Researcher: The target is the Tsr0427 protein from Cyanophyceae: MISKCFDDGPANVILDLSKIEFIDSSGLGILVQLAKKAQERQGQLQIVTNPRVTQTVKLVRLENFLSLQPDLATAIAKISGESPSQ

The starting nanobody, numbered sequentially rather than by an antibody scheme: QVQLVESGGGLVQAGGSLRLSCTASGRITSNYAFAWFRQAPGKEREFLATVLWRDGITYYMDSVKGRFTISRDKGKNTVYLQMDSLKPEDTAVYYCTAVDFRTGENEYWGQGTQVTVSS

Here is the predicted structure of the unmutated complex.
Amino acid sequence: MISKCFDDGPANVILDLSKIEFIDSSGLGILVQLAKKAQERQGQLQIVTNPRVTQTVKLVRLENFLSLQPDLATAIAKISGESPSQ
Amino acid sequence: QVQLVESGGGLVQAGGSLRLSCTASGRITSNYAFAWFRQAPGKEREFLATVLWRDGITYYMDSVKGRFTISRDKGKNTVYLQMDSLKPEDTAVYYCTAVDFRTGENEYWGQGTQVTVSS
Repeated sequence: MISKCFDDGPANVILDLSKIEFIDSSGLGILVQLAKKAQERQGQLQIVTNPRVTQTVKLVRLENFLSLQPDLATAIAKISGESPSQ
Repeated sequence: QVQLVESGGGLVQAGGSLRLSCTASGRITSNYAFAWFRQAPGKEREFLATVLWRDGITYYMDSVKGRFTISRDKGKNTVYLQMDSLKPEDTAVYYCTAVDFRTGENEYWGQGTQVTVSS
């Protein structure tokens, strides 16, 4: 996890949900709030998912808002910007 | 089983406002999500906004963010779409949907309500 230190850099969060079997409405609400908070800080929320969690996110139409990744390595790559820039 | 009935559509001038209602009959449990879609003539159906039934948490597509507000009233089993600053390109049939995302077995659709925005 990369967090913003006072006024420096974007705040980035990785949540690993790969081992949960179901996410309910309160859990989805928390994900949305965390994603919004990350955006406000010019950072990212990256979510390591599994097929069941992905299905739930798609059913509620949040797949274009929540960034879902298949594994931790991919989530880290998204935050670090695997591209050469910084 | 859930049935959805939309209402509140009509003809409105550009810059005006409308509030759409979607009343659900049947049992709505805490793991439901509602959404609004629209379909303009000759275009594909477009997702607009979603609301989680339990806590009222919302998400909006950029095309309507800031102009449209989705909300729900549990006491009336109703979801709303408040549409402000309407533009001619908002002209479409508007559909309400509901899904129990715990099971995913049933996605319910209303019959739609026409919104026409004149110049």

All structures and binding effects here are model predictions, and experiments might disagree.

The first step makes T50K, L52S and V99F in the binder. T50 hydrogen-bonds to the backbone of target V60, L52 rests on target L28 and V60, and V99 on target L59. Does this reduce binding?

Modeller: Yes, predicted binding falls sharply, and no reliable pose emerges. Putting a charge and a small polar group against a hydrophobic patch probably hurts.

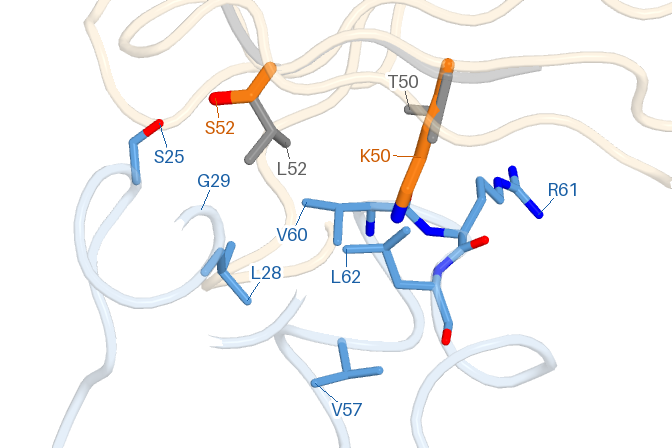
T50K and L52S overlaid on the starting pose near target L28 and V60, with old side chains gray, new ones orange and target residues blue. In every panel, a dashed line is a polar contact in that particular model; only those that persist from model to model count as bonds in the text.

Researcher: Next are S30A, A33S and I57K. S30 grazes target S25, A33 meets target V60, and I57 covers target G29 and V32. Do they sacrifice binding strength?

Modeller: Yes, a great deal of predicted strength. The complex has no dependable placement. Lysine seems ill suited to that nonpolar stretch of helix, though any of the three could contribute.

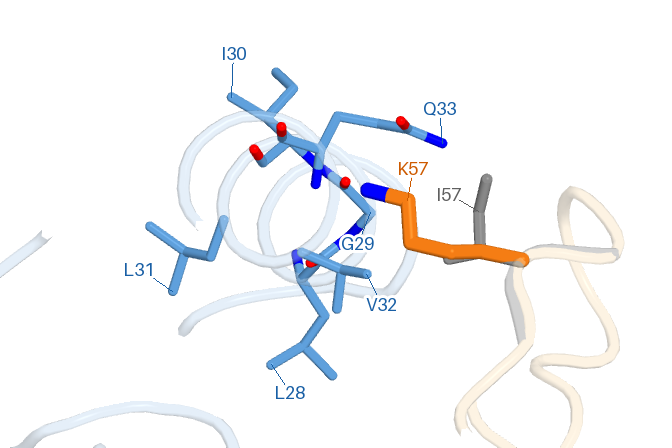
I57K overlaid on the starting pose near target G29 and V32.

Researcher: Take T50A, L52F and T58Q, the last at a residue whose backbone bonds to target K36. What's the effect on binding?

Modeller: Negative, by prediction. Q58 keeps that bond and F52 adds target G29, but A50 loses steady contact. Removing threonine's hydroxyl may cost more than the larger ring offers, even though binder Y59 now bonds to the backbone of target V60.

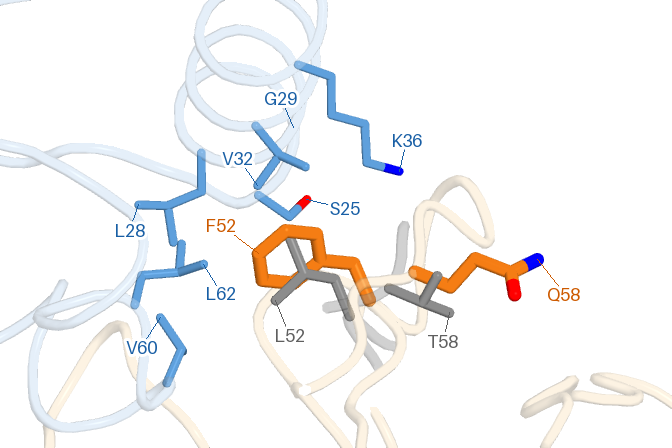
L52F and T58Q with target L28, G29, K36 and V60.

Researcher: What about L52P, F101Y and R102S? In CDR3, F101 nestles among target F22, D24, S25, L28, T56, L59 and V60, while R102 touches target F22 and bonds through its backbone to target R52. Is affinity better than the incumbent's?

Modeller: No, predicted affinity is far poorer, with no trustworthy pose. Proline may distort CDR2 just as the broad CDR3 contact is disturbed.

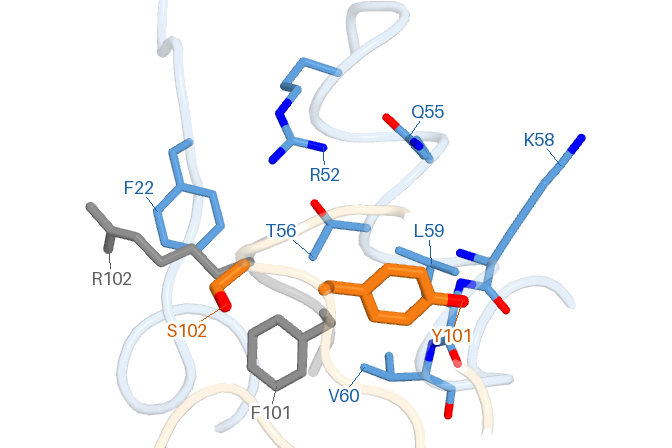
F101Y and R102S overlaid on the starting pose near target F22, R52 and T56.

Researcher: Is there any binding benefit from F101Y alone, which adds a hydroxyl to that ring?

Modeller: None, it's a predicted liability. Y101 bonds to the backbone of target S25, but leaves target F22, and binder N31 loses its own bond to S25. The largely hydrophobic pocket apparently accommodates the hydroxyl only at the expense of other contacts.

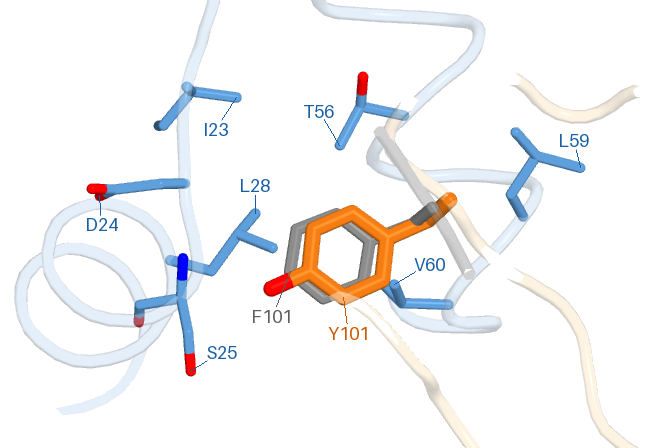
F101Y among target D24, S25, L28, T56 and V60.

Researcher: Consider L52N, Y59M and V99F. Binder Y59 lies against target L62 and F65. Where does this variant stand relative to the incumbent?

Modeller: Behind it in predicted binding, and docked differently. N52 hydrogen-bonds to target D24 and S25, M59 moves to target S25, G29 and V32, and F99 touches target L59 and V60. The new polar bonds seem not to repay the loss of leucine's hydrophobic fit.

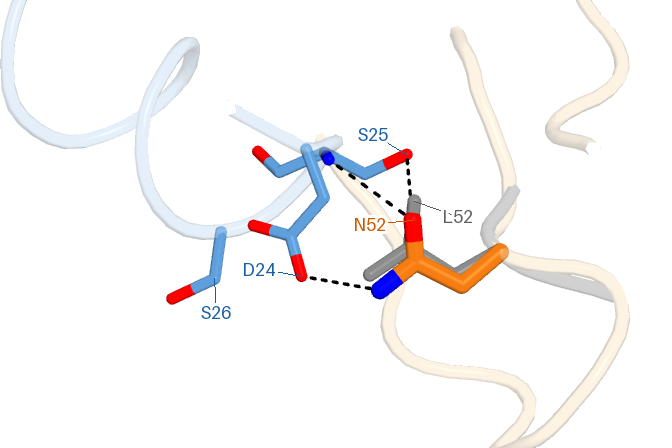
L52N near target D24, S25 and S26, with the old binder overlaid on the new pose.

Researcher: Do S30R, L52G and D55E reduce binding? S30 only brushes target S25 and D55 target S26, while L52 sits on target L28 and V60.

Modeller: Yes, heavily, in the prediction, and the pose becomes uncertain. Glycine removes the whole leucine side chain, plausibly leaving a cavity, although the two longer charged residues may also interfere.

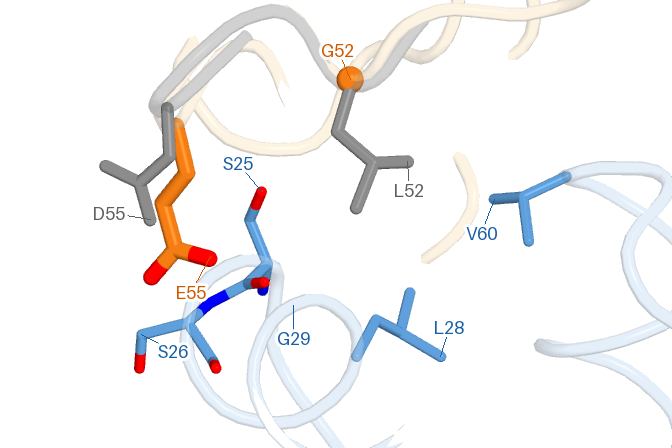
L52G and D55E overlaid on the starting pose near target S26, L28 and V60.

Researcher: Then come A33F, T50I and R54N. A33 and T50 both contact target V60, and binder R54 leans on target S25. Is strength sacrificed?

Modeller: Yes, the predicted loss is large, and no convincing complex forms. Phenylalanine may crowd a space that suits alanine, and isoleucine cannot supply threonine's hydrogen bond.

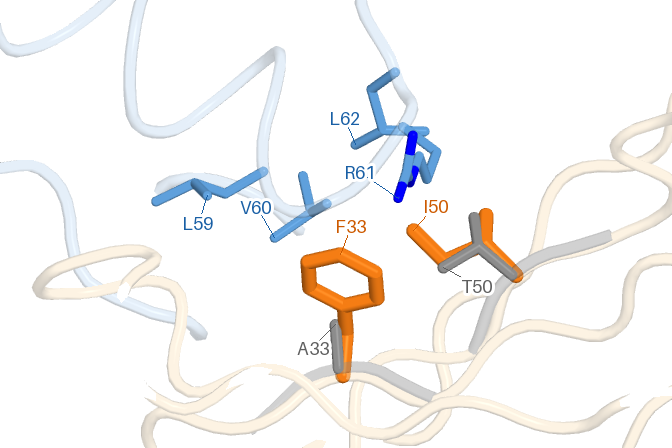
T50I and A33F overlaid on the starting pose near target L59, V60 and R61.

Researcher: How do S30N, T50N and Y59R affect binding? The old residues meet target S25, V60 and the L62/F65 pair, respectively.

Modeller: Negative, and strongly so in the model, which settles on no pose. Asparagine may lack threonine's bonding geometry, and arginine would bring positive charge to a nonpolar patch near target R61.

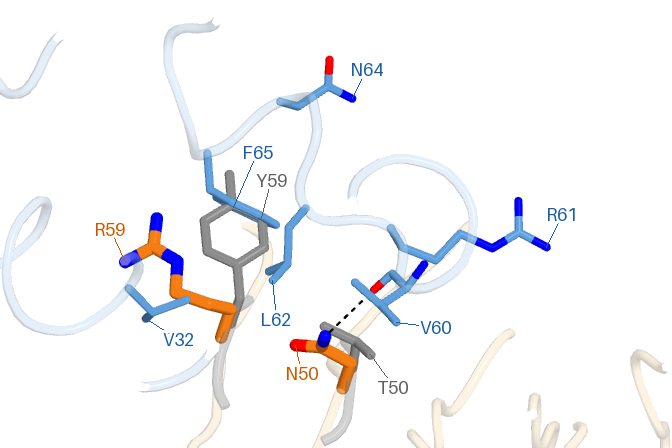
Y59R and T50N near target V60, R61, L62 and F65.

Researcher: E107P replaces a CDR3 glutamate that forms a salt bridge with target R61. Does it give better affinity than the incumbent?

Modeller: Yes, better predicted affinity, so it becomes the incumbent. P107 has no lasting target contact, so the contacts don't explain the gain. Perhaps proline steadies the loop and the salt bridge was worth little.

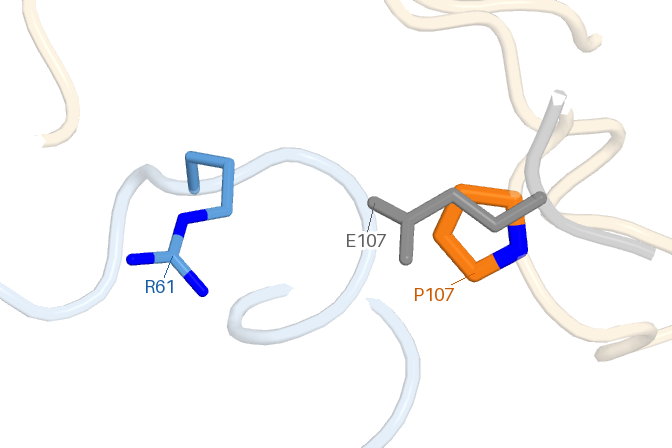
E107P beside target R61.

Researcher: On that background, is there any benefit from D55N, D100N and G104A? Neither aspartate holds a steady contact, and G104 skims target Q55 and L59.

Modeller: Yes, a predicted benefit, and all three are kept. N55 bonds to the backbone of target S25, while binder N31 trades its bond there for contact with target F22. N100 and A104 remain peripheral. Asparagine can donate a hydrogen bond where aspartate cannot, which may help, but the credit can't be divided.

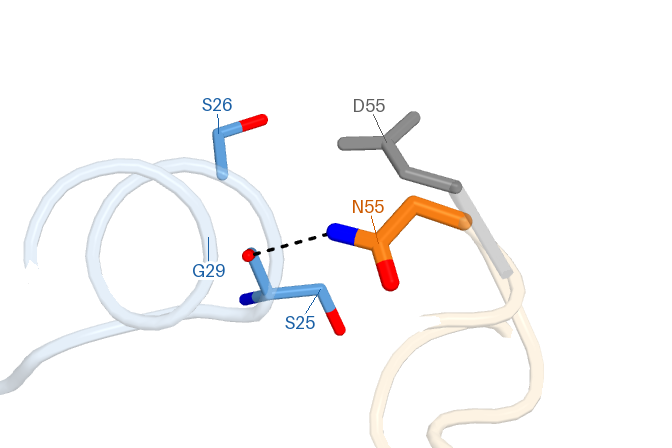
D55N with target S25, S26 and G29.

Researcher: Where does a variant with L52F, V99T and F101Y stand? The old residues together cover target L28, L59 and V60, and F101 also has a backbone bond to target R52.

Modeller: Far behind the incumbent, as modelled. T99 still touches target L59 and F52 adds target S25. Y101 bonds to target S25 but loses target L28, L59 and R52, and CDR1 loses several contacts. Two enlarged side chains may prevent close seating, despite new contacts from binder Y59 and M61.

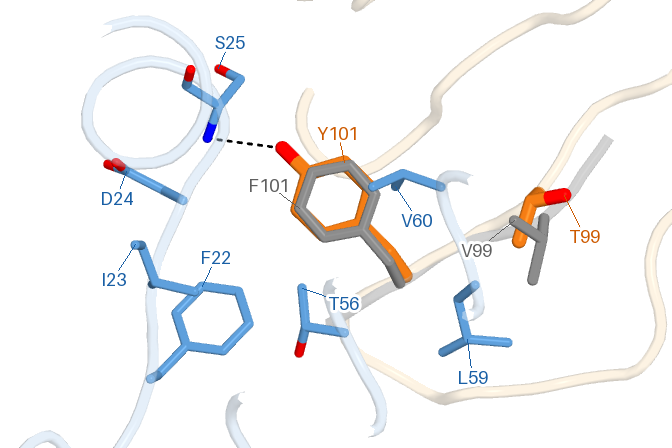
F101Y and V99T with target F22, S25, L59 and V60.

Researcher: Do N31P, L52R and F101P reduce binding? N31 now touches target F22, and the other two meet target L28 and V60.

Modeller: Yes, predicted binding drops steeply, with no credible pose. Losing the ring and introducing a charge probably dismantles the hydrophobic core, and the prolines may bend both their loops.

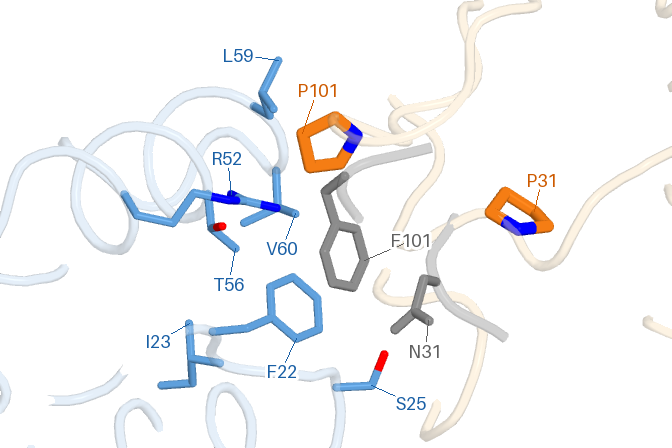
F101P and N31P overlaid on the incumbent's pose near target F22, T56 and V60.

Researcher: Next, N55T, I57L and R102I. N55 bonds to target S25, I57 covers target G29 and V32, and R102 touches target F22. Do they sacrifice strength?

Modeller: Yes, predicted strength declines. T55 touches target S25 without the hydrogen bond, and L57 keeps only target V32. I102 retains its backbone bond to target R52, but it and binder N31 and F101 all lose target F22. These small losses probably add up.

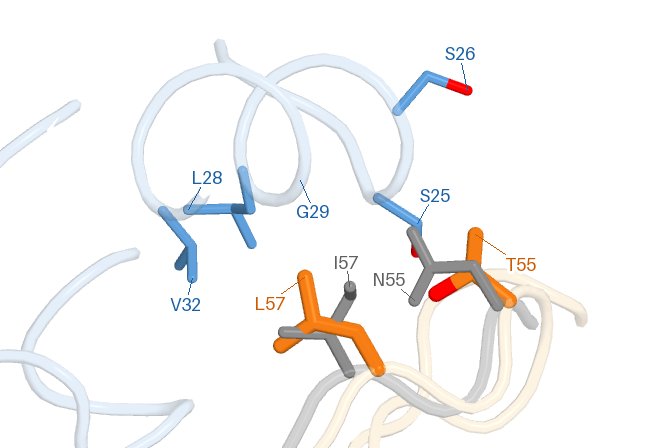
I57L and N55T with target S25, G29 and V32.

Researcher: What's the effect, of I57V, Y59Q and N106P? I57 sits on target G29 and V32, Y59 on target L62, N64 and F65, and N106 has no stable contact.

Modeller: Positive, by prediction, making this the incumbent. V57 keeps both contacts, and Q59 exchanges target N64 for V32. Binder F47 gains target F65, and N55 now also packs against target S25. Slimmer side chains may allow a closer approach, or P106, which stays off the target, may stiffen CDR3.

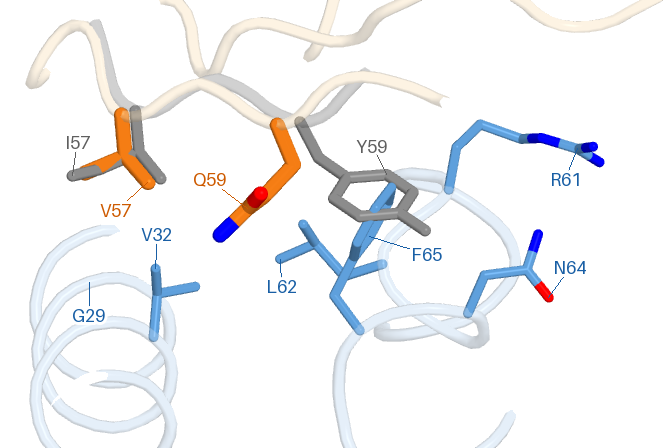
Y59Q and I57V with target G29, V32, L62 and F65.

Researcher: V57I and Q59Y restore the earlier residues around target V32 and F65, and F101Y accompanies them in the pocket by target L28. Is affinity better than the incumbent's?

Modeller: No, it's predicted to be much poorer. I57 and Y59 resume their old contacts, and Y101 keeps the pocket contacts while adding bonds to target S25 and R52. But binder N31, F47 and N55 lose packing on target F22, F65 and S25, respectively. Extra hydrogen bonds seem not to compensate for a looser surrounding fit.

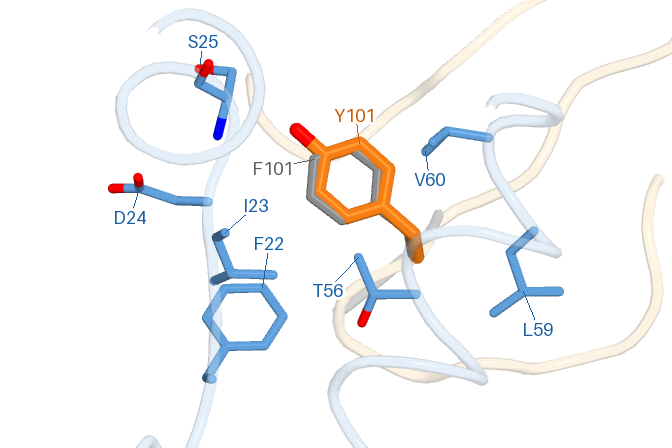
F101Y among target F22, S25, T56 and V60.

Researcher: Is there any benefit from N31W, at the residue touching target F22?

Modeller: No predicted benefit and no real harm, so N31 stays. W31 keeps target F22 and adds target D24. This position probably has room for bulk without gaining much from it.

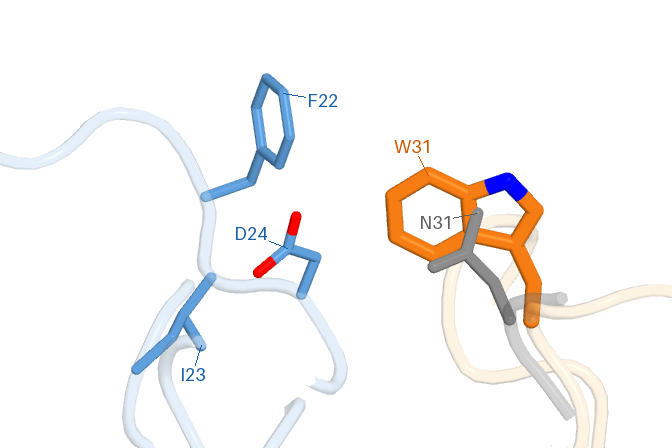
N31W with target F22, I23 and D24.

Researcher: Which design is best overall, and what does this target want?

Modeller: The best carries D55N, I57V, Y59Q, D100N, G104A, N106P and E107P, and is predicted to bind far better than the start, with a confidently modelled interface: QVQLVESGGGLVQAGGSLRLSCTASGRITSNYAFAWFRQAPGKEREFLATVLWRNGVTQYMDSVKGRFTISRDKGKNTVYLQMDSLKPEDTAVYYCTAVNFRTAEPPYWGQGTQVTVSS

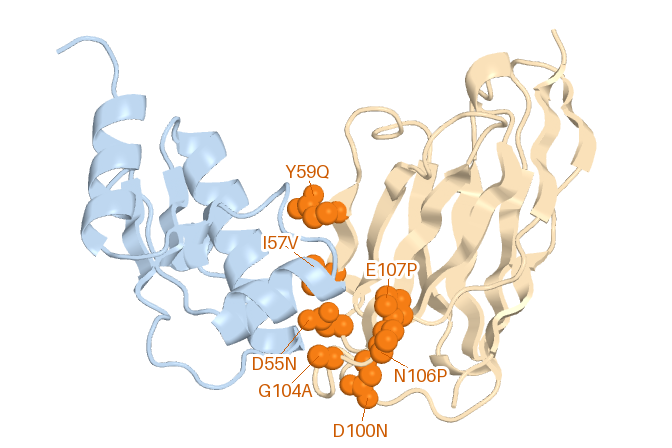
The final complex, with the target pale blue, the binder pale orange and changed side chains as orange spheres.

The predictions favor a closely fitted hydrophobic core over target L28, L59 and V60, supplied by binder F101, L52, V99 and a small A33, with T50 bonding to the backbone of target V60. Around it, they favor a hydrogen-bond donor at binder 55 for target S25, compact valine at 57 against target G29 and V32, and neutral glutamine at 59 beside target L62 and F65. Binder R102 helps cover target F22, and framework F37 and F47 flank target R61, which doesn't appear to need a salt bridge. Proline is favored at binder 107 and compatible at 106.

They disfavor tyrosine at binder 101 and, on the evidence of combined substitutions only, replacing T50 or L52 or putting positive charge at 57 or 59. Above all, they discourage adding bulk or hydrogen bonds at the expense of the existing packing.